The target is small ribosomal subunit protein bS6 from Chloroflexota.

Target sequence: MVSTNTQIRKYEIVFISNPEITDQEIEELVKIVSKEINDLSGTIIKTDIWGLKKLSYPIKKFREGNYVLIEFDILPSSISQLNKTVESNETIIRSLITKIS

Starting nanobody, numbered sequentially along the chain: QVQLQESGGGLVQAGGSLRLSCAASGSDFGFDMMGWYRQAPGKLRELVAAILLFGSTRYADSVKGRFTISRDNAKNTVYLQMNSLKAEDTAVYYCNALDFSDSNPGPYWGQGTQVTVSS

The two are predicted to dock like this:
Amino acid sequence: MVSTNTQIRKYEIVFISNPEITDQEIEELVKIVSKEINDLSGTIIKTDIWGLKKLSYPIKKFREGNYVLIEFDILPSSISQLNKTVESNETIIRSLITKIS
Amino acid sequence: QVQLQESGGGLVQAGGSLRLSCAASGSDFGFDMMGWYRQAPGKLRELVAAILLFGSTRYADSVKGRFTISRDNAKNTVYLQMNSLKAEDTAVYYCNALDFSDSNPGPYWGQGTQVTVSS
């Protein structure tokens, strides 16, 4: 029997970073998150850096943040570890990992 | 409680146009990101378009120049204007919203609306 956790699924992560970092630091942050996905045997499909945008409500007292969206494939069992890595990063002020399929 | 309701789907001939609407309720501060995804039978759900609260947009390459996403923040409603429709645009279209101000930011999904493009 094949459980649903043994099949690769499509996911999306949206994360918002500290507004005070540079474009180079945003790219490095994307590399860090992408490397974790790859280390967990995931595959990056698309990376979309939206840049600095206003927030609907202050997050950690910031009224702006740098938005990044990454689409990727990964085993569902790896999401907990990915989320831990993302949540432990001091520069990421908010994130959400969404199962797309 | 957050609720999303899509409307505007239907049957249309290739080359035609449709406008989808998605009304959202249950958020005090509006949604930071709203968007449209679609899923054709036997295919994975894919992003079509997304829009941030203050108007920044992104589109899938397959729909650029043909589809336009917009939002009315006062009504918590997102729209998808679909022009020059092709058979490959046939899918169930789902509205999606994220609210990062909420302790449970989402994702919130609508029930979907069918778009069928006939040749």

All structures and binding effects here are computed estimates that await experimental testing.

## Design 1: R58Y

Arg58, in the binder's CDR2, forms a salt bridge with target Asp48, hydrogen-bonds to the Ile49 backbone and rests against Trp50. Replacing it with tyrosine is predicted to impair binding relative to the starting design, our first reference.

Tyr58 keeps only the Trp50 contact, and binder Asp32, Met33 and Ser56 also lose interactions. A neutral ring cannot pair with the charge on Asp48, which probably contributes.

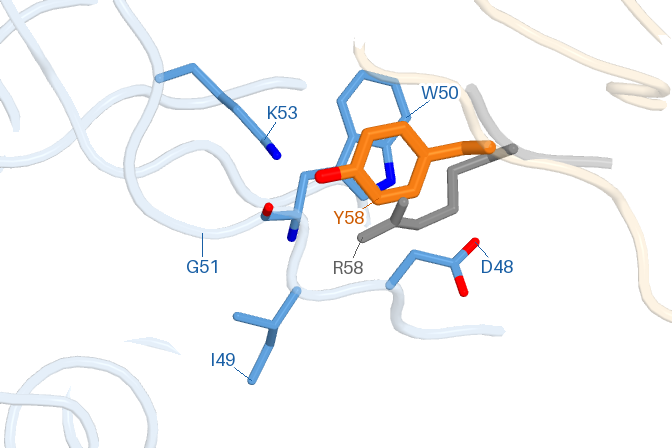
R58Y near target Asp48, Ile49 and Trp50, with the old side chain in gray, the new one in orange and target residues in blue. In every panel, a dashed line is a polar contact in that particular model; only those that persist from model to model count as bonds in the text.

## Design 2: L52V

Leu52 in CDR2 nestles against target Trp50, Lys53 and Tyr67. With valine here, the modelled interface is about as good as before, and the reference stays.

Val52 reaches the same residues, so a shorter hydrophobic side chain seems sufficient.

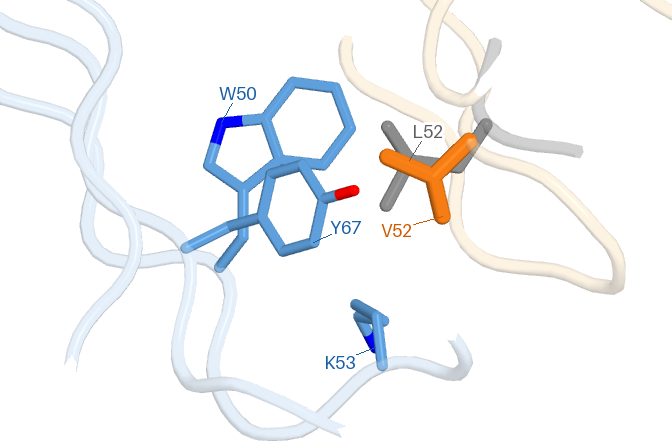
L52V beside target Trp50, Lys53 and Tyr67.

## Design 3: P107T

Pro107 in CDR3 lies against Thr98 on a target strand. The threonine version is expected to be a stronger binder and becomes the reference.

Thr107 keeps that contact and adds a hydrogen bond to Thr98, which proline's side chain cannot offer. Nearby, binder Phe100 and Ser101 gain backbone hydrogen bonds to target Tyr57, and Asp102 forms a salt bridge with Arg94. Removing the rigid proline may let the whole loop settle more favorably.

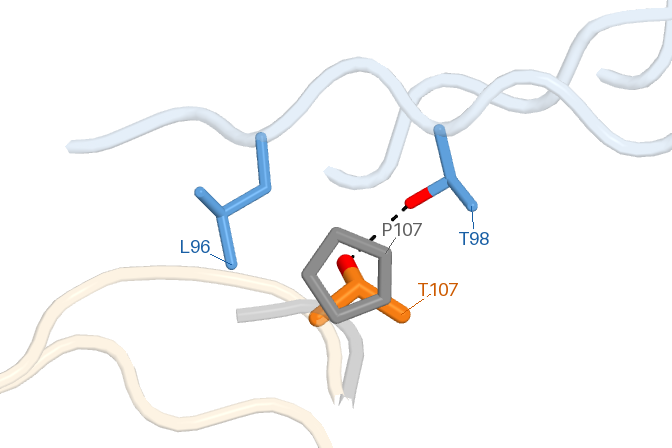
P107T with target Leu96 and Thr98.

## Design 4: D32P + F100L

Asp32 in CDR1 hydrogen-bonds to target Ser56. Phe100 in CDR3 covers target Val14, Ile16, Arg94, Ser95 and Leu96, while its backbone bonds to Tyr57 and Arg94. With both replaced, the modelled interface deteriorates, so neither is kept.

Pro32 leans on Tyr57 but loses the Ser56 bonds. Leu100 retains the backbone bonds and touches only Arg94 and Leu96. Either loss could matter, and this design cannot separate them.

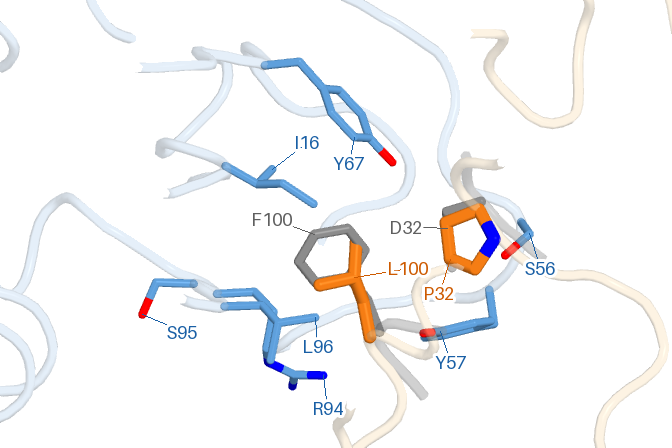
D32P + F100L among target Ile16, Ser56, Tyr57, Arg94 and Leu96.

## Design 5: F100D

Binder Phe100, whose ring covers the target patch around Val14, Ile16 and Leu96, now becomes aspartate. This design is expected to be a much weaker binder than the reference.

No reliable binding arrangement emerges, so new contacts cannot be assigned. Putting a small, charged group against a greasy surface is probably costly.

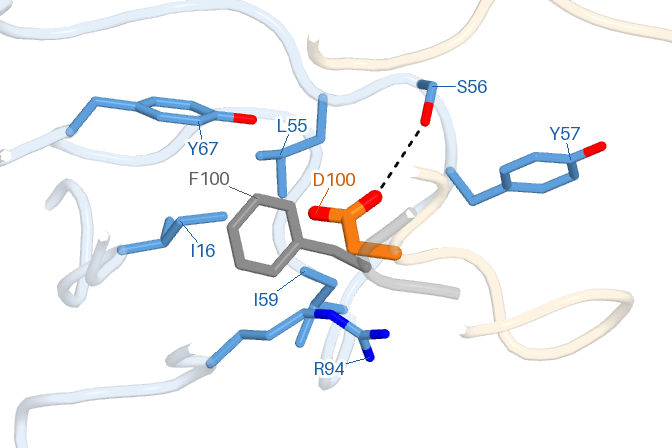
F100D with target Ile16, Tyr57, Tyr67 and Arg94.

## Design 6: F54Y

Phe54 in CDR2 rests on target Lys54. Tyrosine is predicted to leave binding essentially unchanged and is not adopted.

Its ring makes the same contact, and the added hydroxyl finds no evident partner.

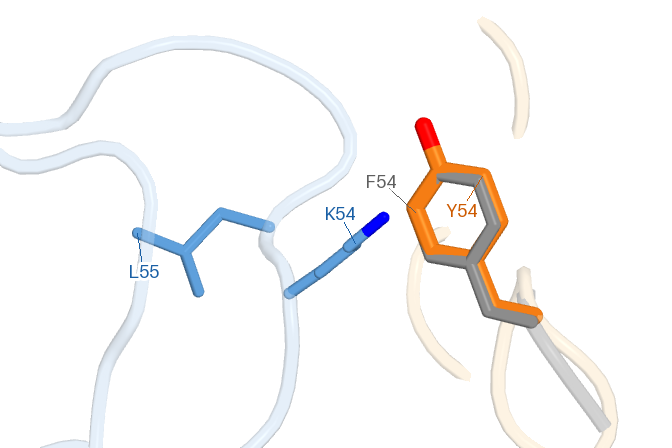
F54Y beside target Lys54 and Leu55.

## Design 7: L98K

Leu98 in CDR3 touches target Val14 and Leu96. The modelled interface improves with lysine in its place, making this the new reference.

Lys98 still contacts both residues and adds a salt bridge to target Glu12. Lysine seems well suited to the edge of a hydrophobic patch: its carbon chain stands in for leucine while its charged tip reaches the neighboring acid. Binder Ser56 loses contact with Trp50, but the net effect is favorable.

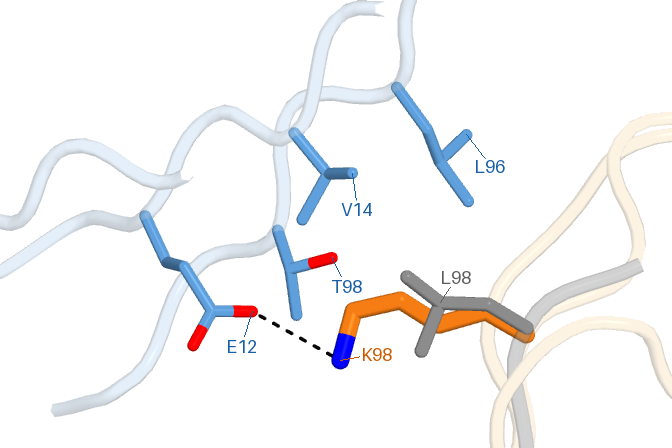
L98K with target Glu12, Val14, Leu96 and Thr98.

## Design 8: F54Y

Binder Phe54, still against target Lys54, is exchanged for tyrosine in the updated reference. Predicted binding hardly moves, and phenylalanine stays.

Tyr54 simply preserves the contact, suggesting that either ring serves.

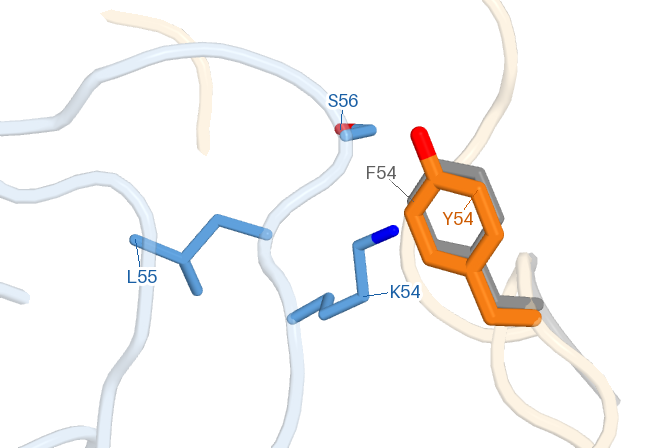
F54Y near target Lys54, Leu55 and Ser56.

## Design 9: F54N + F100S

Two binder rings give way to small polar residues: Phe54, on target Lys54, and Phe100, on Val14, Ile16, Arg94 and Leu96. Together the replacements are predicted to impair binding severely, and both are dropped.

Asn54 only grazes Lys53 and Lys54. Ser100 keeps the backbone bonds to Tyr57 and Arg94 but none of the packing. Uncovering that hydrophobic patch would fit the F100D result, although Asn54 may share the blame.

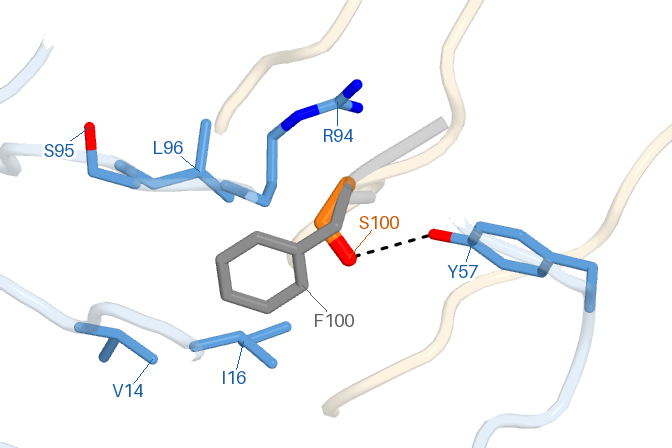
F100S with target Val14, Ile16, Tyr57, Arg94 and Leu96.

## Design 10: R58N

Binder Arg58 pairs with target Asp48, lies on Trp50 and bonds to the backbone of Ile49 and Trp50. With asparagine, the design is expected to be a weaker binder, so arginine remains.

Asn58 touches only Trp50. It is polar, but apparently too short to reproduce the hydrogen bonds, and it has no charge for the salt bridge.

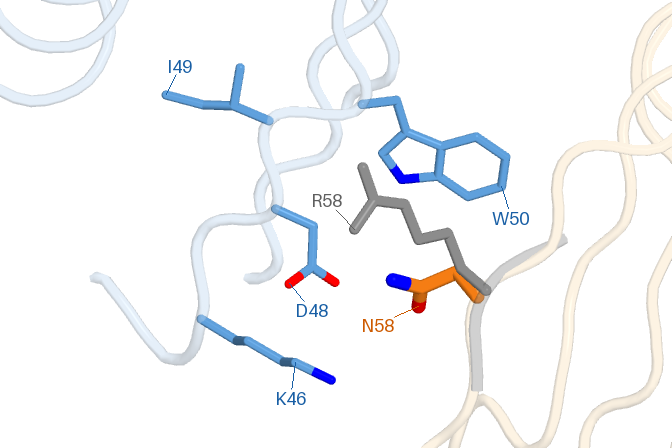
R58N near target Asp48, Ile49 and Trp50.

## Design 11: L53Y + P105F

Leu53 in CDR2 contacts target Ser56, while Pro105 in CDR3 has no lasting contact with the target. Making both aromatic is predicted to improve binding, and the pair enters the reference.

Tyr53 stays on Ser56, and Phe105 now lies against Arg94 and Leu96, extending the surface that CDR3 covers. That new packing is a plausible explanation, but neither replacement is tested alone.

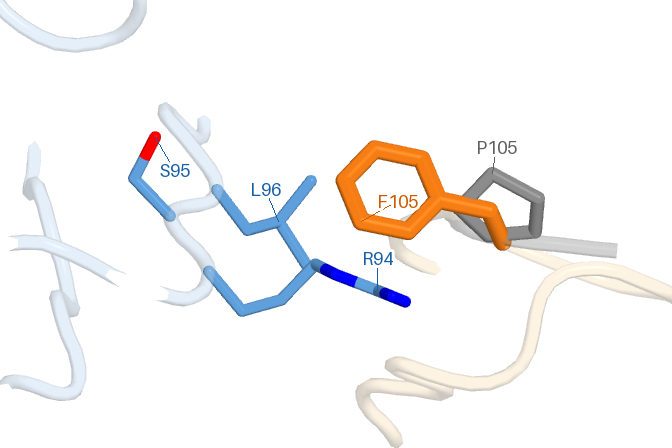
P105F beside target Arg94, Ser95 and Leu96.

## Design 12: F100L

Binder Phe100, still spanning target Val14, Ile16, Arg94 and Leu96, becomes leucine, this time by itself. The modelled interface neither improves nor deteriorates appreciably, and the reference is retained.

Leu100 holds on to Arg94 and Leu96 but gives up Val14, Ile16 and the backbone bond to Tyr57. Binder Met33 also leaves Val14. Hydrophobic character may matter more here than the ring itself. The result hints that D32P hurt design 4, though Phe105 could now be cushioning the loss.

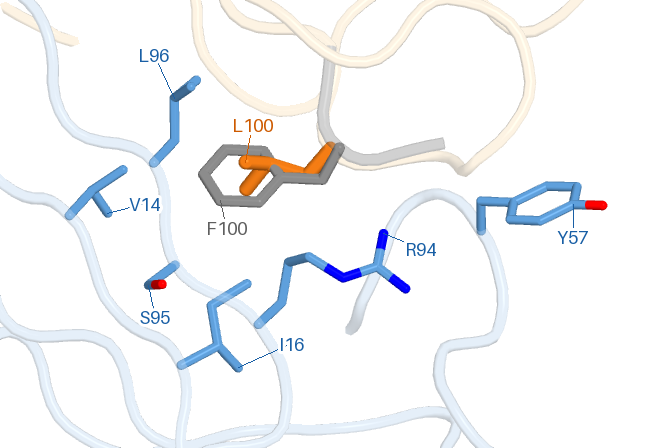
F100L with target Val14, Ile16, Tyr57, Arg94 and Leu96.

## Design 13: F54Y

In the current reference, binder Phe54 touches target Leu55 as well as Lys54. Tyrosine here is expected to give a similarly strong binder and is not carried forward.

Tyr54 contacts only Lys54, so the touch on Leu55 appears to count for little.

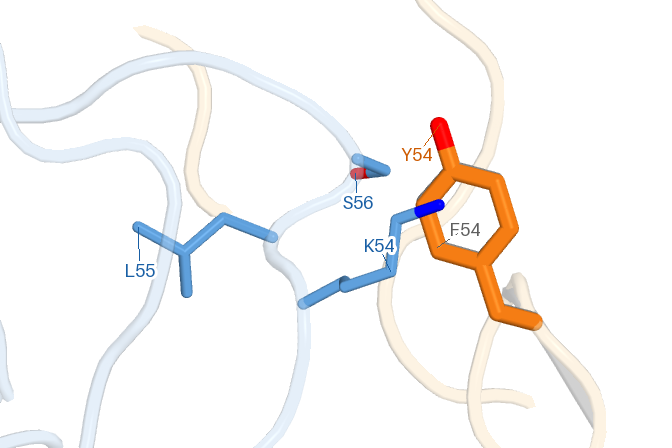
F54Y alongside target Lys54, Leu55 and Ser56.

## Design 14: S56F

The binder's Ser56, in CDR2, sits against target Trp50 and Lys53 and hydrogen-bonds to the lysine. Phenylalanine makes little difference to predicted binding, so serine stays.

Phe56 touches both residues without the hydrogen bond. Binder Ala50 also loses contact with Trp50, and Arg58 loses its bond to Ile49. The larger ring's packing may roughly offset these losses.

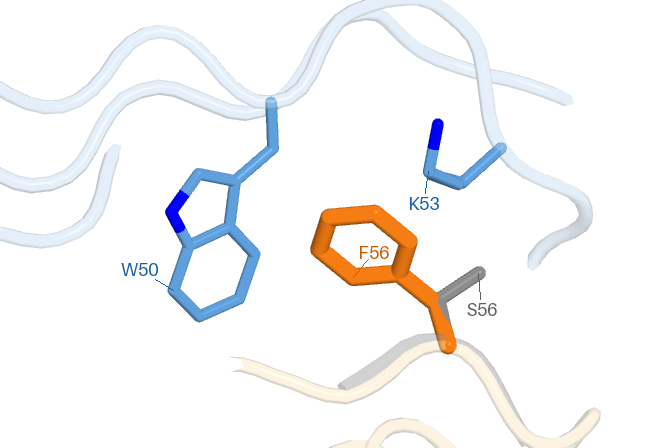
S56F against target Trp50 and Lys53.

## Design 15: F54Y + F105I

Binder Phe54 lies on target Lys54 and Leu55, and Phe105 on Arg94 and Leu96. With tyrosine and isoleucine in their places, the modelled interface holds steady, and the reference is unchanged.

Both newcomers keep their predecessors' partners. Since F54Y alone is neutral, position 105 seems to accept a branched hydrophobic side chain as readily as a ring.

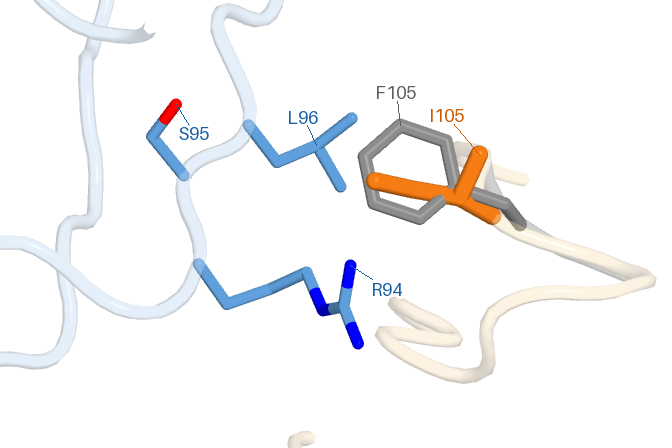
F105I near target Arg94, Ser95 and Leu96.

## Design 16: F29L + R58N

Phe29 in CDR1 rests on target Tyr57, and binder Arg58 engages Asp48, Ile49 and Trp50. The double replacement is expected to bind about as well as the reference and is not kept.

Leu29 still meets Tyr57. Asn58 again retains only Trp50, which binder Met33 no longer touches. The contacts do not explain why losing the salt bridge is tolerated here but not in design 10. Leu29, or the replacements adopted since, may compensate.

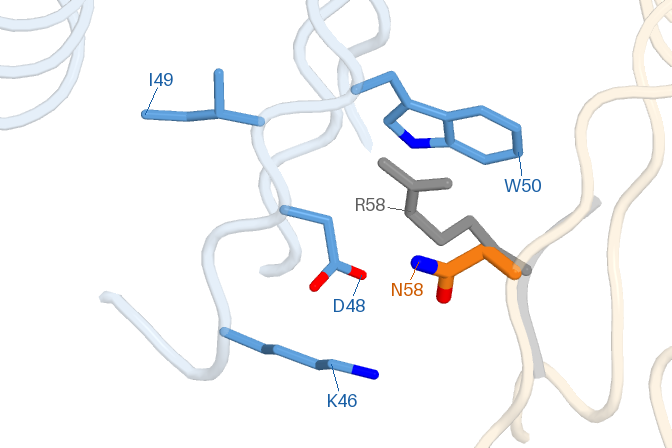
R58N with target Lys46, Asp48, Ile49 and Trp50.

## Design 17: D102N

Asp102 in CDR3 forms a salt bridge with target Arg94. Its neutral counterpart, asparagine, is predicted to have no real effect on binding, and aspartate remains.

Asn102 merely brushes Tyr57 and Arg94. The salt bridge apparently adds little, perhaps because water competes for both charges.

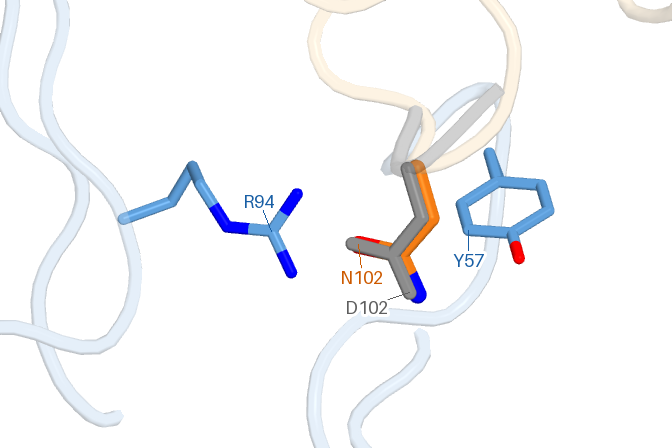
D102N beside target Tyr57 and Arg94.

## Design 18: L52N

Binder Leu52, tucked against target Trp50, Lys53 and Tyr67, becomes asparagine. The modelled interface deteriorates sharply, so the reference stands.

The nanobody adopts a different pose, with Asn52 touching only Trp50. Because the smaller valine was tolerated, polarity is a likelier cause than size: an amide is a poor match for these aromatic surfaces.

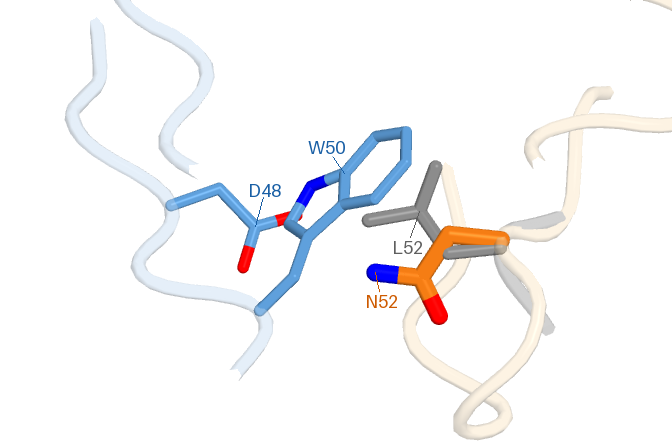
L52N near target Asp48 and Trp50, with the old binder laid onto the new pose.

## Design 19: M33I + R58N

Met33 in CDR1 contacts target Val14, Trp50 and Tyr67, while binder Arg58 holds Asp48, Ile49 and Trp50. Replacing both leaves predicted binding at about the reference level, and neither is adopted.

Ile33 keeps Val14 and Tyr67 but misses Trp50, which is Asn58's only partner. With R58N tolerated in two different pairings, this reference may depend less on the Asp48 salt bridge than earlier ones did.

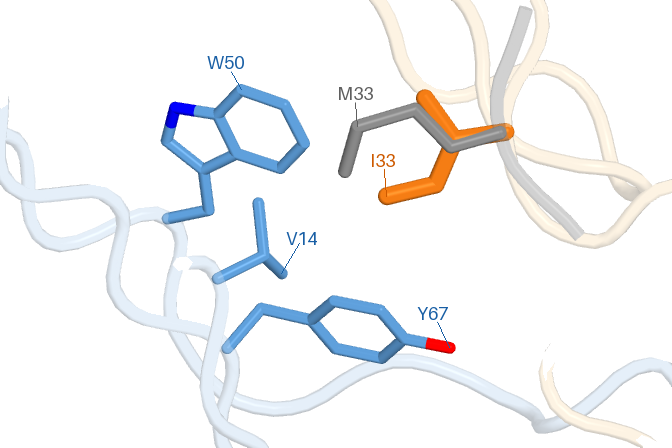
M33I among target Val14, Trp50 and Tyr67.

## What this target wants

The best design is design 11, carrying L53Y + L98K + P105F + P107T. It is expected to be a much stronger binder than the starting nanobody, and its interface is modelled with confidence.

Final sequence: QVQLQESGGGLVQAGGSLRLSCAASGSDFGFDMMGWYRQAPGKLRELVAAILYFGSTRYADSVKGRFTISRDNAKNTVYLQMNSLKAEDTAVYYCNAKDFSDSNFGTYWGQGTQVTVSS

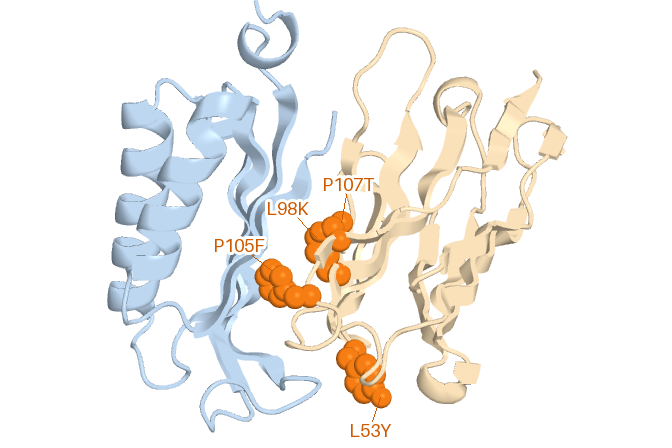
The final complex, with the target in pale blue, the binder in pale orange and side chains that differ from the start as orange spheres.

The predictions favor hydrophobic cover over two areas of the target's strands. Binder position 52, leucine or valine, sits against Trp50 and Tyr67, with Met33 alongside. Position 100 lies on the patch around Val14, Ile16 and Leu96, where phenylalanine reaches furthest and leucine suffices in the final background. Phenylalanine or isoleucine at 105 extends the cover over Arg94 and Leu96.

Around these areas, the predictions favor well-placed polar groups: lysine at binder position 98 for target Glu12, and threonine at 107 for target Thr98. Arginine at 58, facing Asp48, is the safer choice, though its advantage depends on the surrounding sequence. The charge at 102 appears dispensable, position 54 takes either phenylalanine or tyrosine, and position 56 accepts serine or phenylalanine.

Above all, the predictions argue against small polar or charged side chains at binder positions 52 and 100, since every design with a large predicted loss contains one.